# Side-chain replacements in a minibinder against a Microviridae nonstructural protein

The starting design is a 94-residue minibinder that lays two helices and their neighboring loops against a nonstructural protein from Microviridae sp., or possibly one domain of it. All structures and binding effects described here are computed, and none has been measured.

Target sequence: MLMQVFSILDVKTGAFGSPFFAFNVSVAQRNVAAAVRDGESMLSKFPGDFQLFQIGSFDDGSGLLEPMVPPLAVCNVASLREVVHAS

Starting design: MKTKKEVNEEFYDEVAKVIVEFARENLGQNPTVSQLRDVVDFFAEENGDDIENVMKFVIISQKGFFDDPEALEKFVEALLKVLRKALKEYKKAQ

Predicted starting complex, target first:
Amino acid sequence: MLMQVFSILDVKTGAFGSPFFAFNVSVAQRNVAAAVRDGESMLSKFPGDFQLFQIGSFDDGSGLLEPMVPPLAVCNVASLREVVHAS
Amino acid sequence: MKTKKEVNEEFYDEVAKVIVEFARENLGQNPTVSQLRDVVDFFAEENGDDIENVMKFVIISQKGFFDDPEALEKFVEALLKVLRKALKEYKKAQ
């Protein structure tokens, strides 16, 4: 199965965090949004300091890792902090 | 005659294409439209296909990647043009 690989850049340190897998970009955004909204992390407290990137793919059938060069800018984490629920 | 759903789909595609264009020209990236469509689709799902809110969050999601104020202004202007087109088509749609 081909998994996509993501990382969150901390713009204050210039460092990418530990990579993580998601099926696609939309799932990665949803997972990061959940982490932001849980209120217990630096992502929750300072979402404007973090950016989500797609950095590659990984095939768990072959073990092949393929980097995305350059990493793809997905979204600023601040965009994931608040979702307008029309109610 | 287009439905509102068809107007939405065209809007999301056009937005993704604008993001691809500007990522290529300003960020040194070469994404596919499908990759950036996934970004737009996330906001469409979160906002119940309210295209004005979708555009708001798309802009928030992308603006921080641009260092050049002129490039950012052109990017936002291009996105707002797509939104105005879609809003006009809404008036005609079922």
């Amino acid at each position: 199965m081909l998994m996509q690989v993501f990382s969150i850049l901390d713009v204050k340190t210039g460092a990418f965090g530990s990579p993580f897998f998601a099926f696609n970009v939309s799932v990665a955004q949803r997972n990061v949004a959940a982490a932001v909204r849980d209120g217990e992390s630096m992502l929750s407290k300072f979402p404007g300091d973090f950016q989500l990137f797609q950095i590659g793919s990984f095939d768990d059938g072959s073990g092949l890792l393929e980097p995305m060069v350059p990493p793809l800018a997905v979204c600023n984490v601040a965009s994931l902090r608040e979702v307008v629920h029309a109610s | 005659m287009k439905t509102k759903k068809e107007v939405n789909e065209e809007f999301y595609d056009e937005v993704a294409k604008v993001i691809v264009e500007f990522a290529r020209e300003n960020l040194g990236q070469n994404p596919t439209v499908s990759q950036l469509r996934d970004v737009v689709d996330f906001f469409a799902e979160e906002n119940g296909d309210d295209i004005e809110n979708v555009m708001k969050f798309v802009i928030i999601s992308q603006k921080g990647f641009f260092d050049d104020p002129e490039a950012l202004e052109k990017f936002v202007e291009a996105l707002l043009k797509v939104l105005r087109k879609a809003l006009k088509e809404y008036k005609k749609a079922q």

Binder Q29, P31 and Q35 gather around L72 on a target strand. Further along that strand, binder S61 and Q62 hydrogen-bond to the backbone, and binder F65 covers target Q51, F53, A73, V74 and C75. From the binder's second helix, D38, F42 and F43 meet the target's helices, while E46 forms a salt bridge with target R37.

Every replacement is in the binder. Each mutant is built on and compared with the current lead, initially the starting design.

## L to Y at position 36 and I to M at position 60

This mutant is predicted to bind far worse and is set aside. In the lead, binder L36 grazes target L72 and I60 rests against target S79. Tyrosine adds bulk and methionine adds flexibility, but without a reliable model of the complex neither can be singled out.

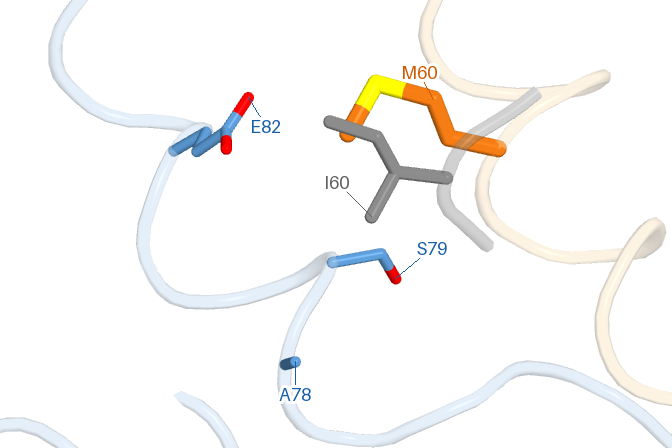
I to M at position 60 near target A78, S79 and E82, with the old side chain gray, the new one orange and target residues blue. These views use one predicted model apiece and draw its polar contacts as dashes; the text goes by what most predictions agree on, which may be fewer bonds.

## Q to F at position 29 and D to S at position 38

These replacements are expected to hurt and are not kept. Binder F29 reaches target F53, P70, P71 and A73, but loses glutamine's hydrogen bond to the P71 backbone and its contact with L72. Binder S38 still touches target V25 but no longer bonds to S26. The added nonpolar contact apparently does not repay these losses.

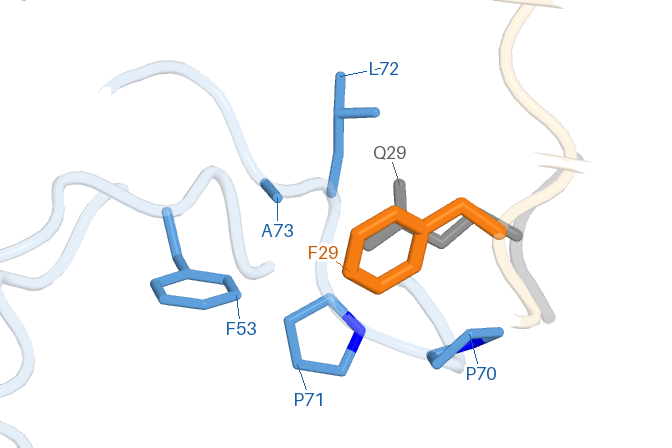
Q to F at position 29 beside target F53, P70, P71, L72 and A73.

## Q to E at position 29 and P to M at position 31

The pair is predicted to be severely damaging, leaving the binder's placement uncertain and the lead unchanged. Both original loop residues touch target L72. Glutamate cannot donate glutamine's hydrogen bond to target P71, and removing proline may loosen the loop.

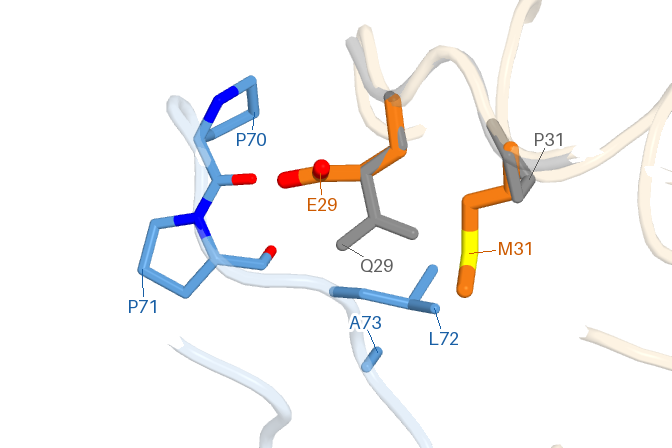
Q to E at position 29 and P to M at position 31, overlaid on the earlier pose near target P70 to A73.

## Q to N at position 29 and F to D at position 57

Predicted binding is much worse, and the mutant is dropped. Asparagine keeps the amide but may be too short to reach target P71. Aspartate puts a negative charge where binder F57 lies against target V84 and the acidic E82. No dependable pose emerges to test either idea.

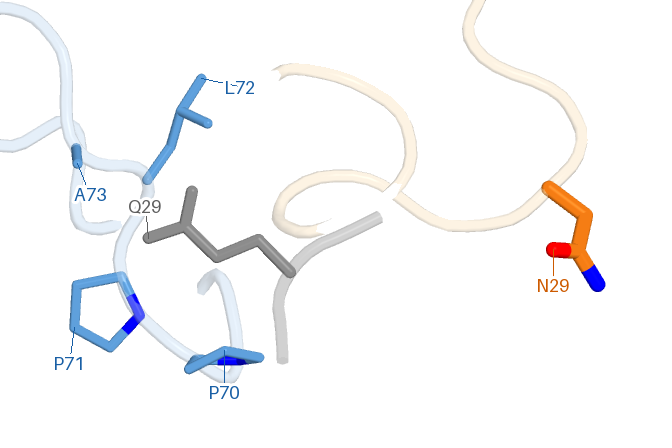
Q to N at position 29, overlaid on the earlier pose near target P70 to A73.

## N to P at position 53 and F to V at position 65

A large loss of binding is predicted, with no clear docking, so the lead stands. Binder N53 only brushes target V84, but proline could distort the third helix. Valine is probably too small to cover the patch beneath binder F65, which includes target F53 and C75.

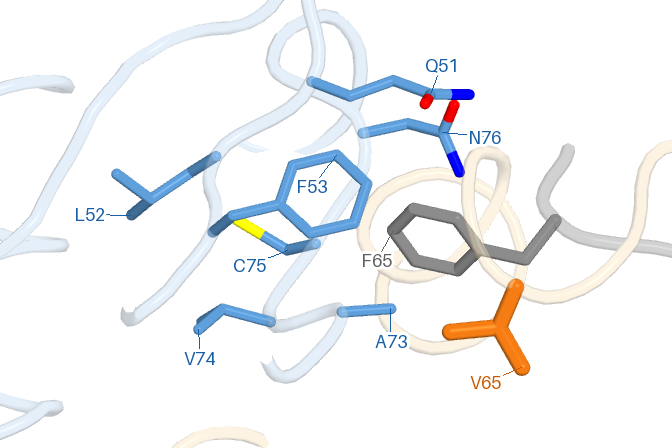
F to V at position 65, overlaid on the earlier pose near target Q51, F53 and A73 to N76.

## Q to Y at position 29 and V to Q at position 39

This combination is expected to hurt greatly and is discarded. Tyrosine removes the amide that bonds to target P71. Glutamine brings a longer, polar group where binder V39 lightly meets target V25, Q29 and V74. The new contacts cannot be modelled with confidence.

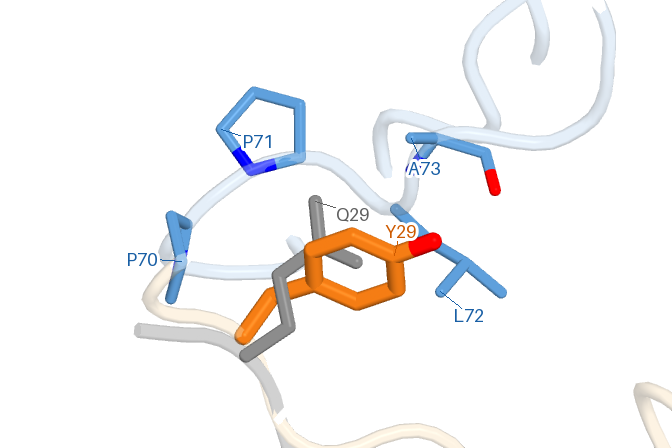
Q to Y at position 29, overlaid on the earlier pose near target P70 to A73.

## E to P at position 46 and Q to N at position 62

The mutant is predicted to bind much worse, finds no convincing pose and is not retained. Proline cannot form E46's salt bridge with target R37 and may bend the second helix. The shorter N62 may miss the target V74 backbone that Q62 reaches.

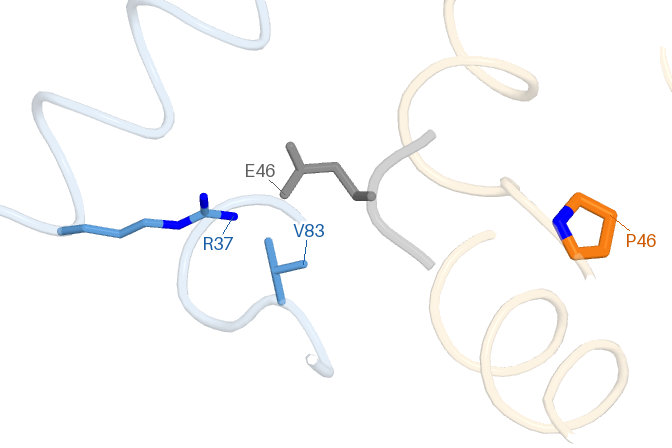
E to P at position 46, overlaid on the earlier pose near target R37 and V83.

## Q to K at position 29 and E to S at position 46

Together these are predicted to be highly damaging, and neither is kept. Lysine substitutes a charged amine for the amide beside target P71 and L72. Serine lacks the charge and length to pair with target R37. With the complex unresolved, their shares are unknown.

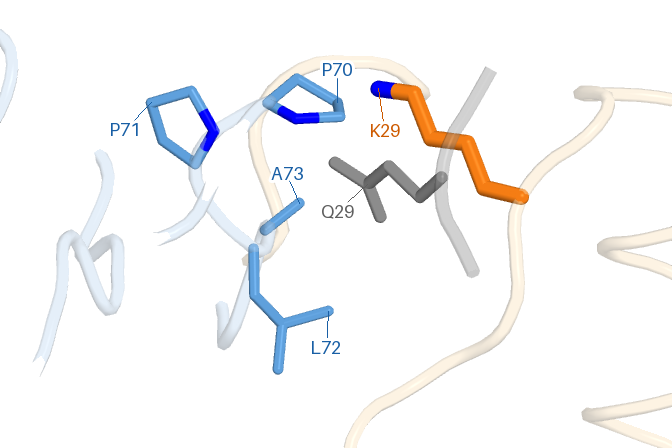
Q to K at position 29, overlaid on the earlier pose near target P70 to A73.

## D to K at position 38 and F to L at position 43

This pair is predicted to be tolerated, with about the same binding, and the lead stays. Binder K38 lies against target N24 and V25 without the bond to S26. Binder L43 leaves target L80 and only skims S79. Elsewhere, binder I60 gains target A78, while binder Q35 loses L72 and F57 loses E82. The phenyl ring at position 43 appears dispensable.

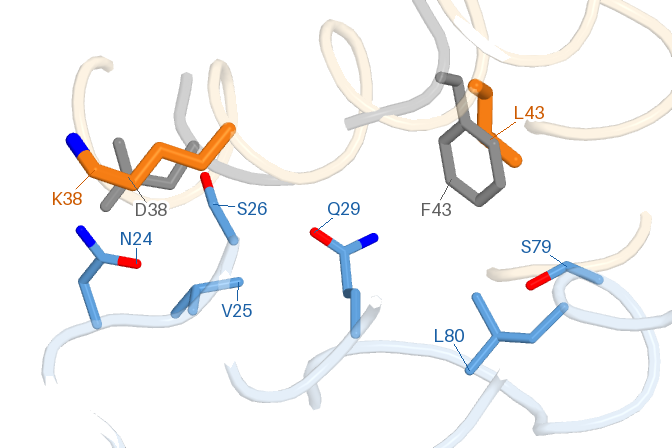
D to K at position 38 and F to L at position 43 near target N24, V25, S26, S79 and L80.

## Q to R at position 29 and Q to L at position 62

Binding is predicted to be far worse, with no credible pose, and the mutant is rejected. The original glutamines bond to the target backbone at P71 and V74. Arginine can donate hydrogen bonds but is longer and charged, while leucine's side chain can form none.

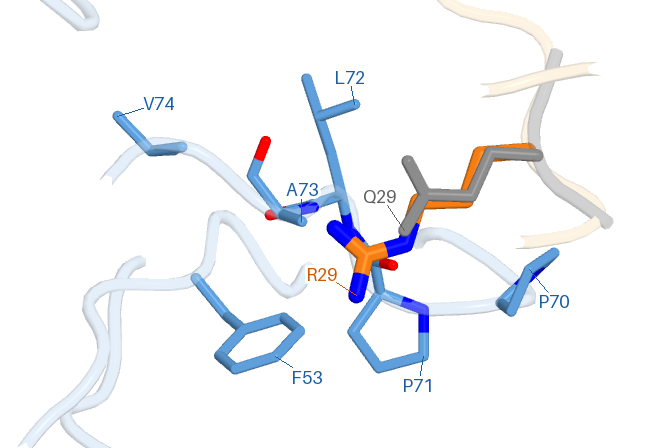
Q to R at position 29, overlaid on the earlier pose near target F53 and P70 to V74.

## Q to S at position 29 and Q to R at position 35

These replacements are expected to hurt badly, so the lead is unchanged. Both glutamines lean on target L72. Serine probably falls short of P71, and arginine brings charge beside a nonpolar side chain, though the pose is too uncertain to confirm either problem.

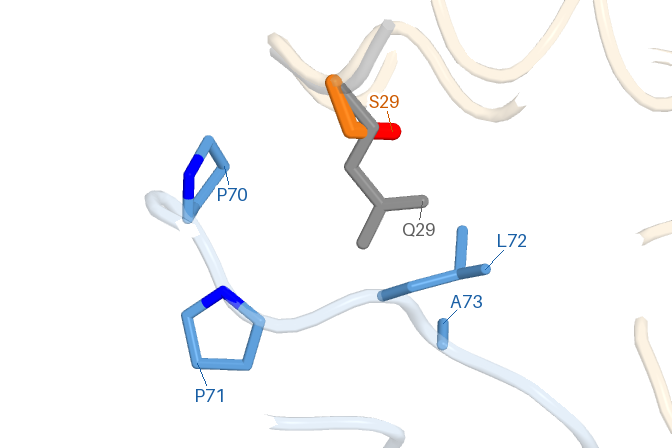
Q to S at position 29, overlaid on the earlier pose near target P70 to A73.

## S to T at position 61 and G to L at position 64

The prediction is for much worse binding without a settled pose, and the pair is dropped. Binder S61 touches target C75 and pairs backbone to backbone with N76, a close approach that threonine's methyl group could crowd. Binder G64, just touching target Q51 and N76, may allow a turn that leucine resists.

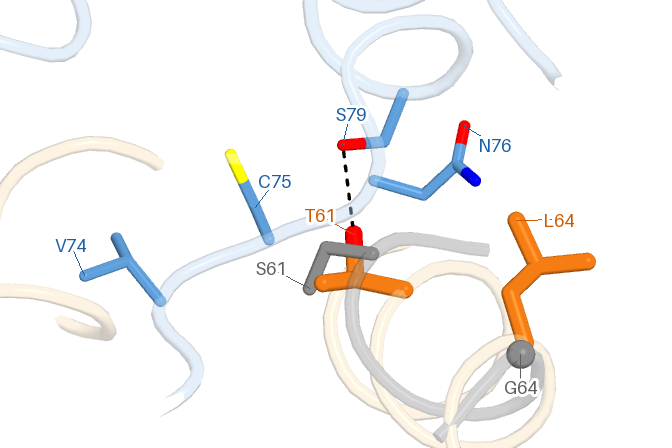
S to T at position 61 and G to L at position 64 near target V74, C75, N76 and S79.

## Q to K at position 29 and Q to M at position 62

This mutant is predicted to be severely damaged in binding and is not kept. Methionine approximates glutamine's length but cannot donate its hydrogen bond to target V74, and lysine alters the group facing P71. The bound arrangement is again unclear.

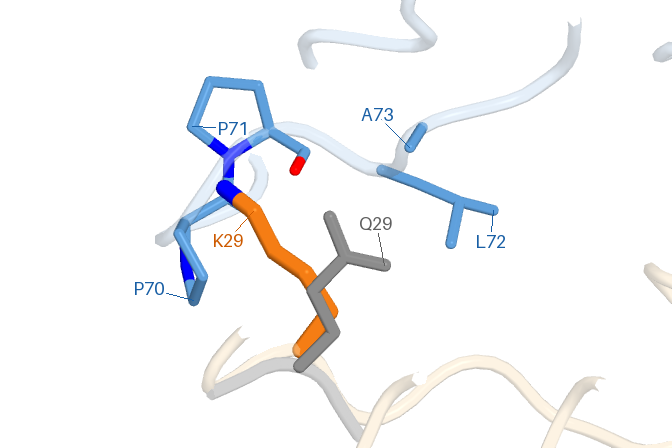
Q to K at position 29, overlaid on the earlier pose near target P70 to A73.

## F to Y at position 42 and F to W at position 43

Enlarging both rings is expected to hurt sharply, and the lead remains. Binder F42 nestles against target Q29, R30 and L80, and F43 against S79 and L80. Crowding is plausible, but no trustworthy pose is available to show it.

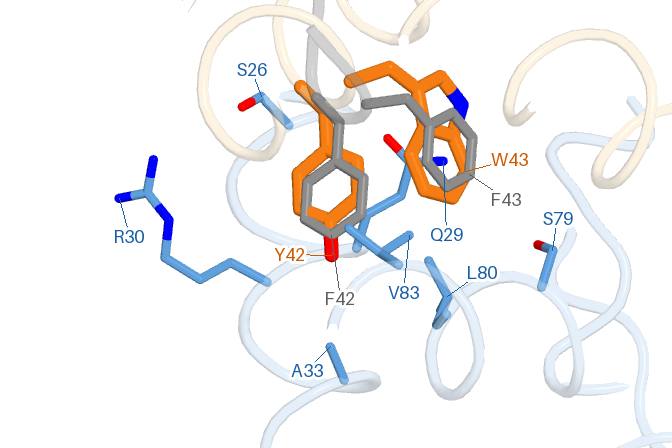
F to Y at position 42 and F to W at position 43 near target Q29, R30, A33, S79 and L80.

## F to Q at position 43 and I to L at position 60

This mutant is predicted to bind far better and becomes the current lead. Binder Q43 trades the ring's contacts for a hydrogen bond to the target S79 backbone, while L60 keeps the contact with S79. Binder Q35 also gains target V25 and a hydrogen bond to Q54, and the D38 side chain now bonds to the target S26 backbone. The interface seems to settle into a better fit, though neither replacement can be credited alone.

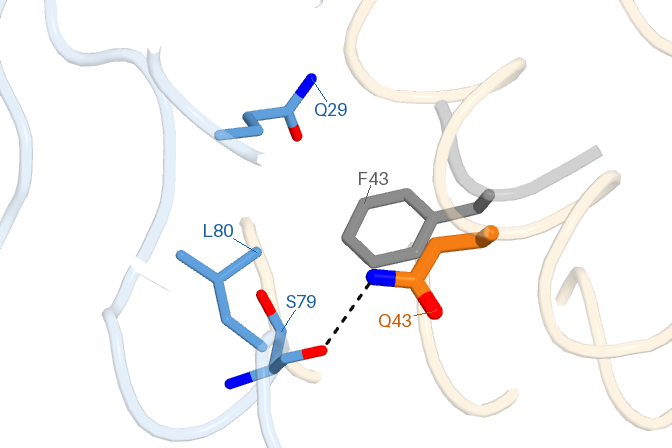
F to Q at position 43 beside target Q29, S79 and L80.

## N to L at position 8 and F to Y at position 66

The pair is predicted to be advantageous and is carried forward. Neither position, in the first helix or the loop after the third, touches the target consistently before or after. Contacts do not explain the gain, which might arise within the binder's fold.

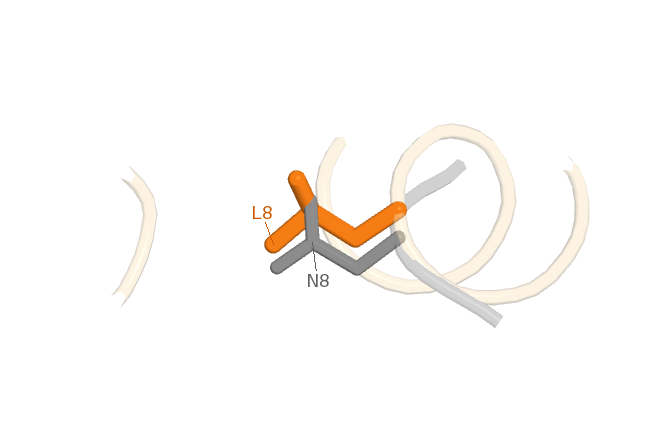
N to L at position 8, with no target residue close enough to draw.

## D to E at position 38 and Q to Y at position 43

Much worse binding is predicted, without a well-defined complex, and the current lead is retained. Binder D38 touches target V25 and bonds to S26 and Q29, a geometry the longer glutamate might disturb. Tyrosine replaces the amide bonded to target S79 with a bulky ring.

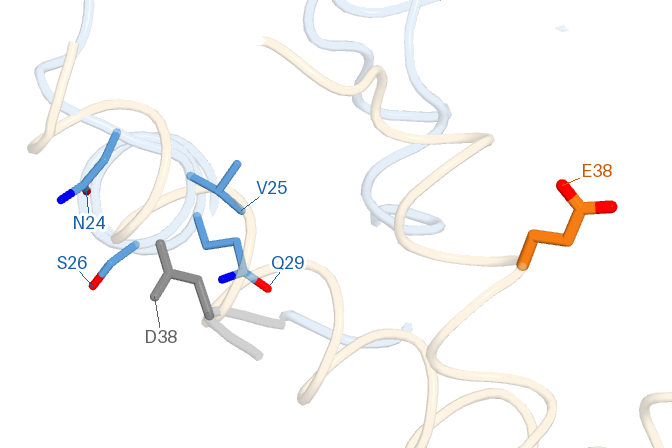
D to E at position 38, overlaid on the earlier pose near target N24, V25, S26 and Q29.

## L to A at position 36 and F to L at position 57

These smaller side chains are predicted to be very damaging and are not adopted. Binder L36 now rests on target L72, which alanine may not reach, whereas F57 only grazes target S79. That points tentatively to position 36, although the mutant cannot be placed reliably.

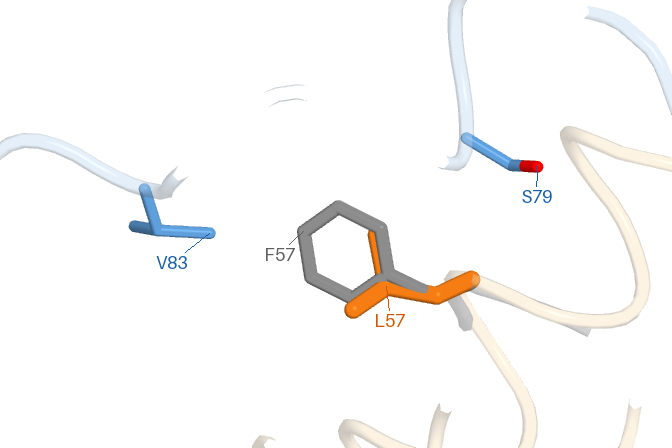
F to L at position 57, overlaid on the earlier pose near target S79 and V83.

## S to Q at position 34 and F to N at position 57

This combination is expected to help and becomes the current lead. Position 34 makes no lasting target contact with either residue, and N57, like F57, only brushes target S79. The backbone of binder K63 gains a hydrogen bond to target N76, which may contribute, but its link to either replacement is unclear.

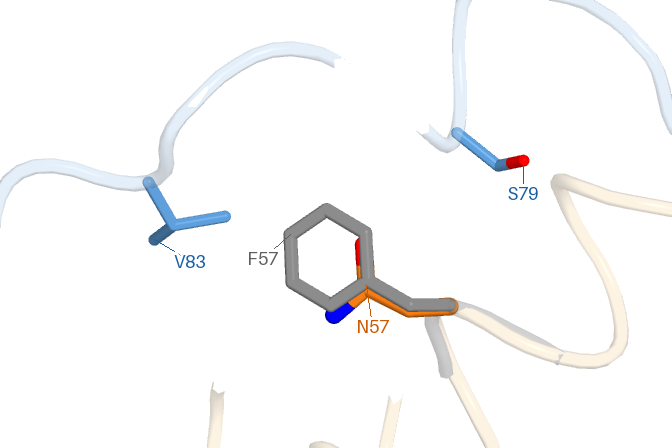
F to N at position 57 near target S79 and V83.

## The final design

The best design overall carries L8, Q34, Q43, N57, L60 and Y66. It is predicted to bind far better than the starting design, through a confidently modelled interface.

Final sequence: MKTKKEVLEEFYDEVAKVIVEFARENLGQNPTVQQLRDVVDFQAEENGDDIENVMKNVILSQKGFYDDPEALEKFVEALLKVLRKALKEYKKAQ

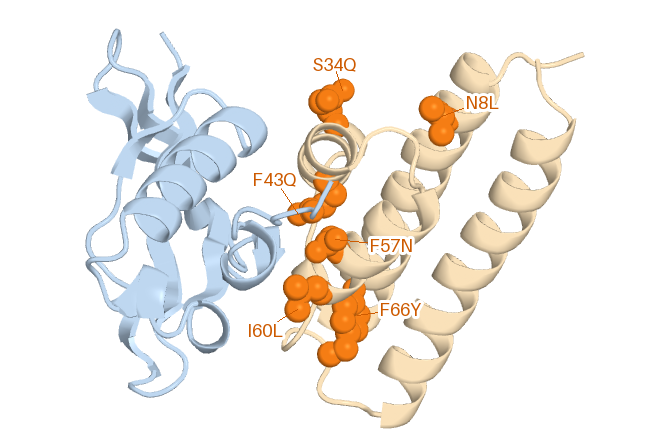
The final complex, with the target pale blue, the binder pale orange and side chains that differ from the start as orange spheres.

## What the target wants from a binder

The predictions favor hydrogen bonds to the target's backbone. Binder Q29 bonds to P71 and A73, Q62 to V74, Q43 to S79 and D38 to S26, while the backbones of S61 and K63 engage N76. Glutamine looks especially suitable at positions 29 and 62, since every mutant altering either is predicted to bind worse. Position 38 appears less strict, with lysine tolerated in one pairing.

Close packing supports these bonds in the model. Binder F65 covers the strand surface around target F53 and C75, F42 meets target Q29, A33 and L80, and L60 meets A78 and S79. Binder P31 and Q35 flank target L72, and V39 touches V74.

The predictions argue against prolines within the binder's helices, larger rings at positions 42 and 43, added bulk at 61 and 64, a small residue at 65, and replacing L36. Because all replacements come in pairs, these preferences remain inferences about individual positions.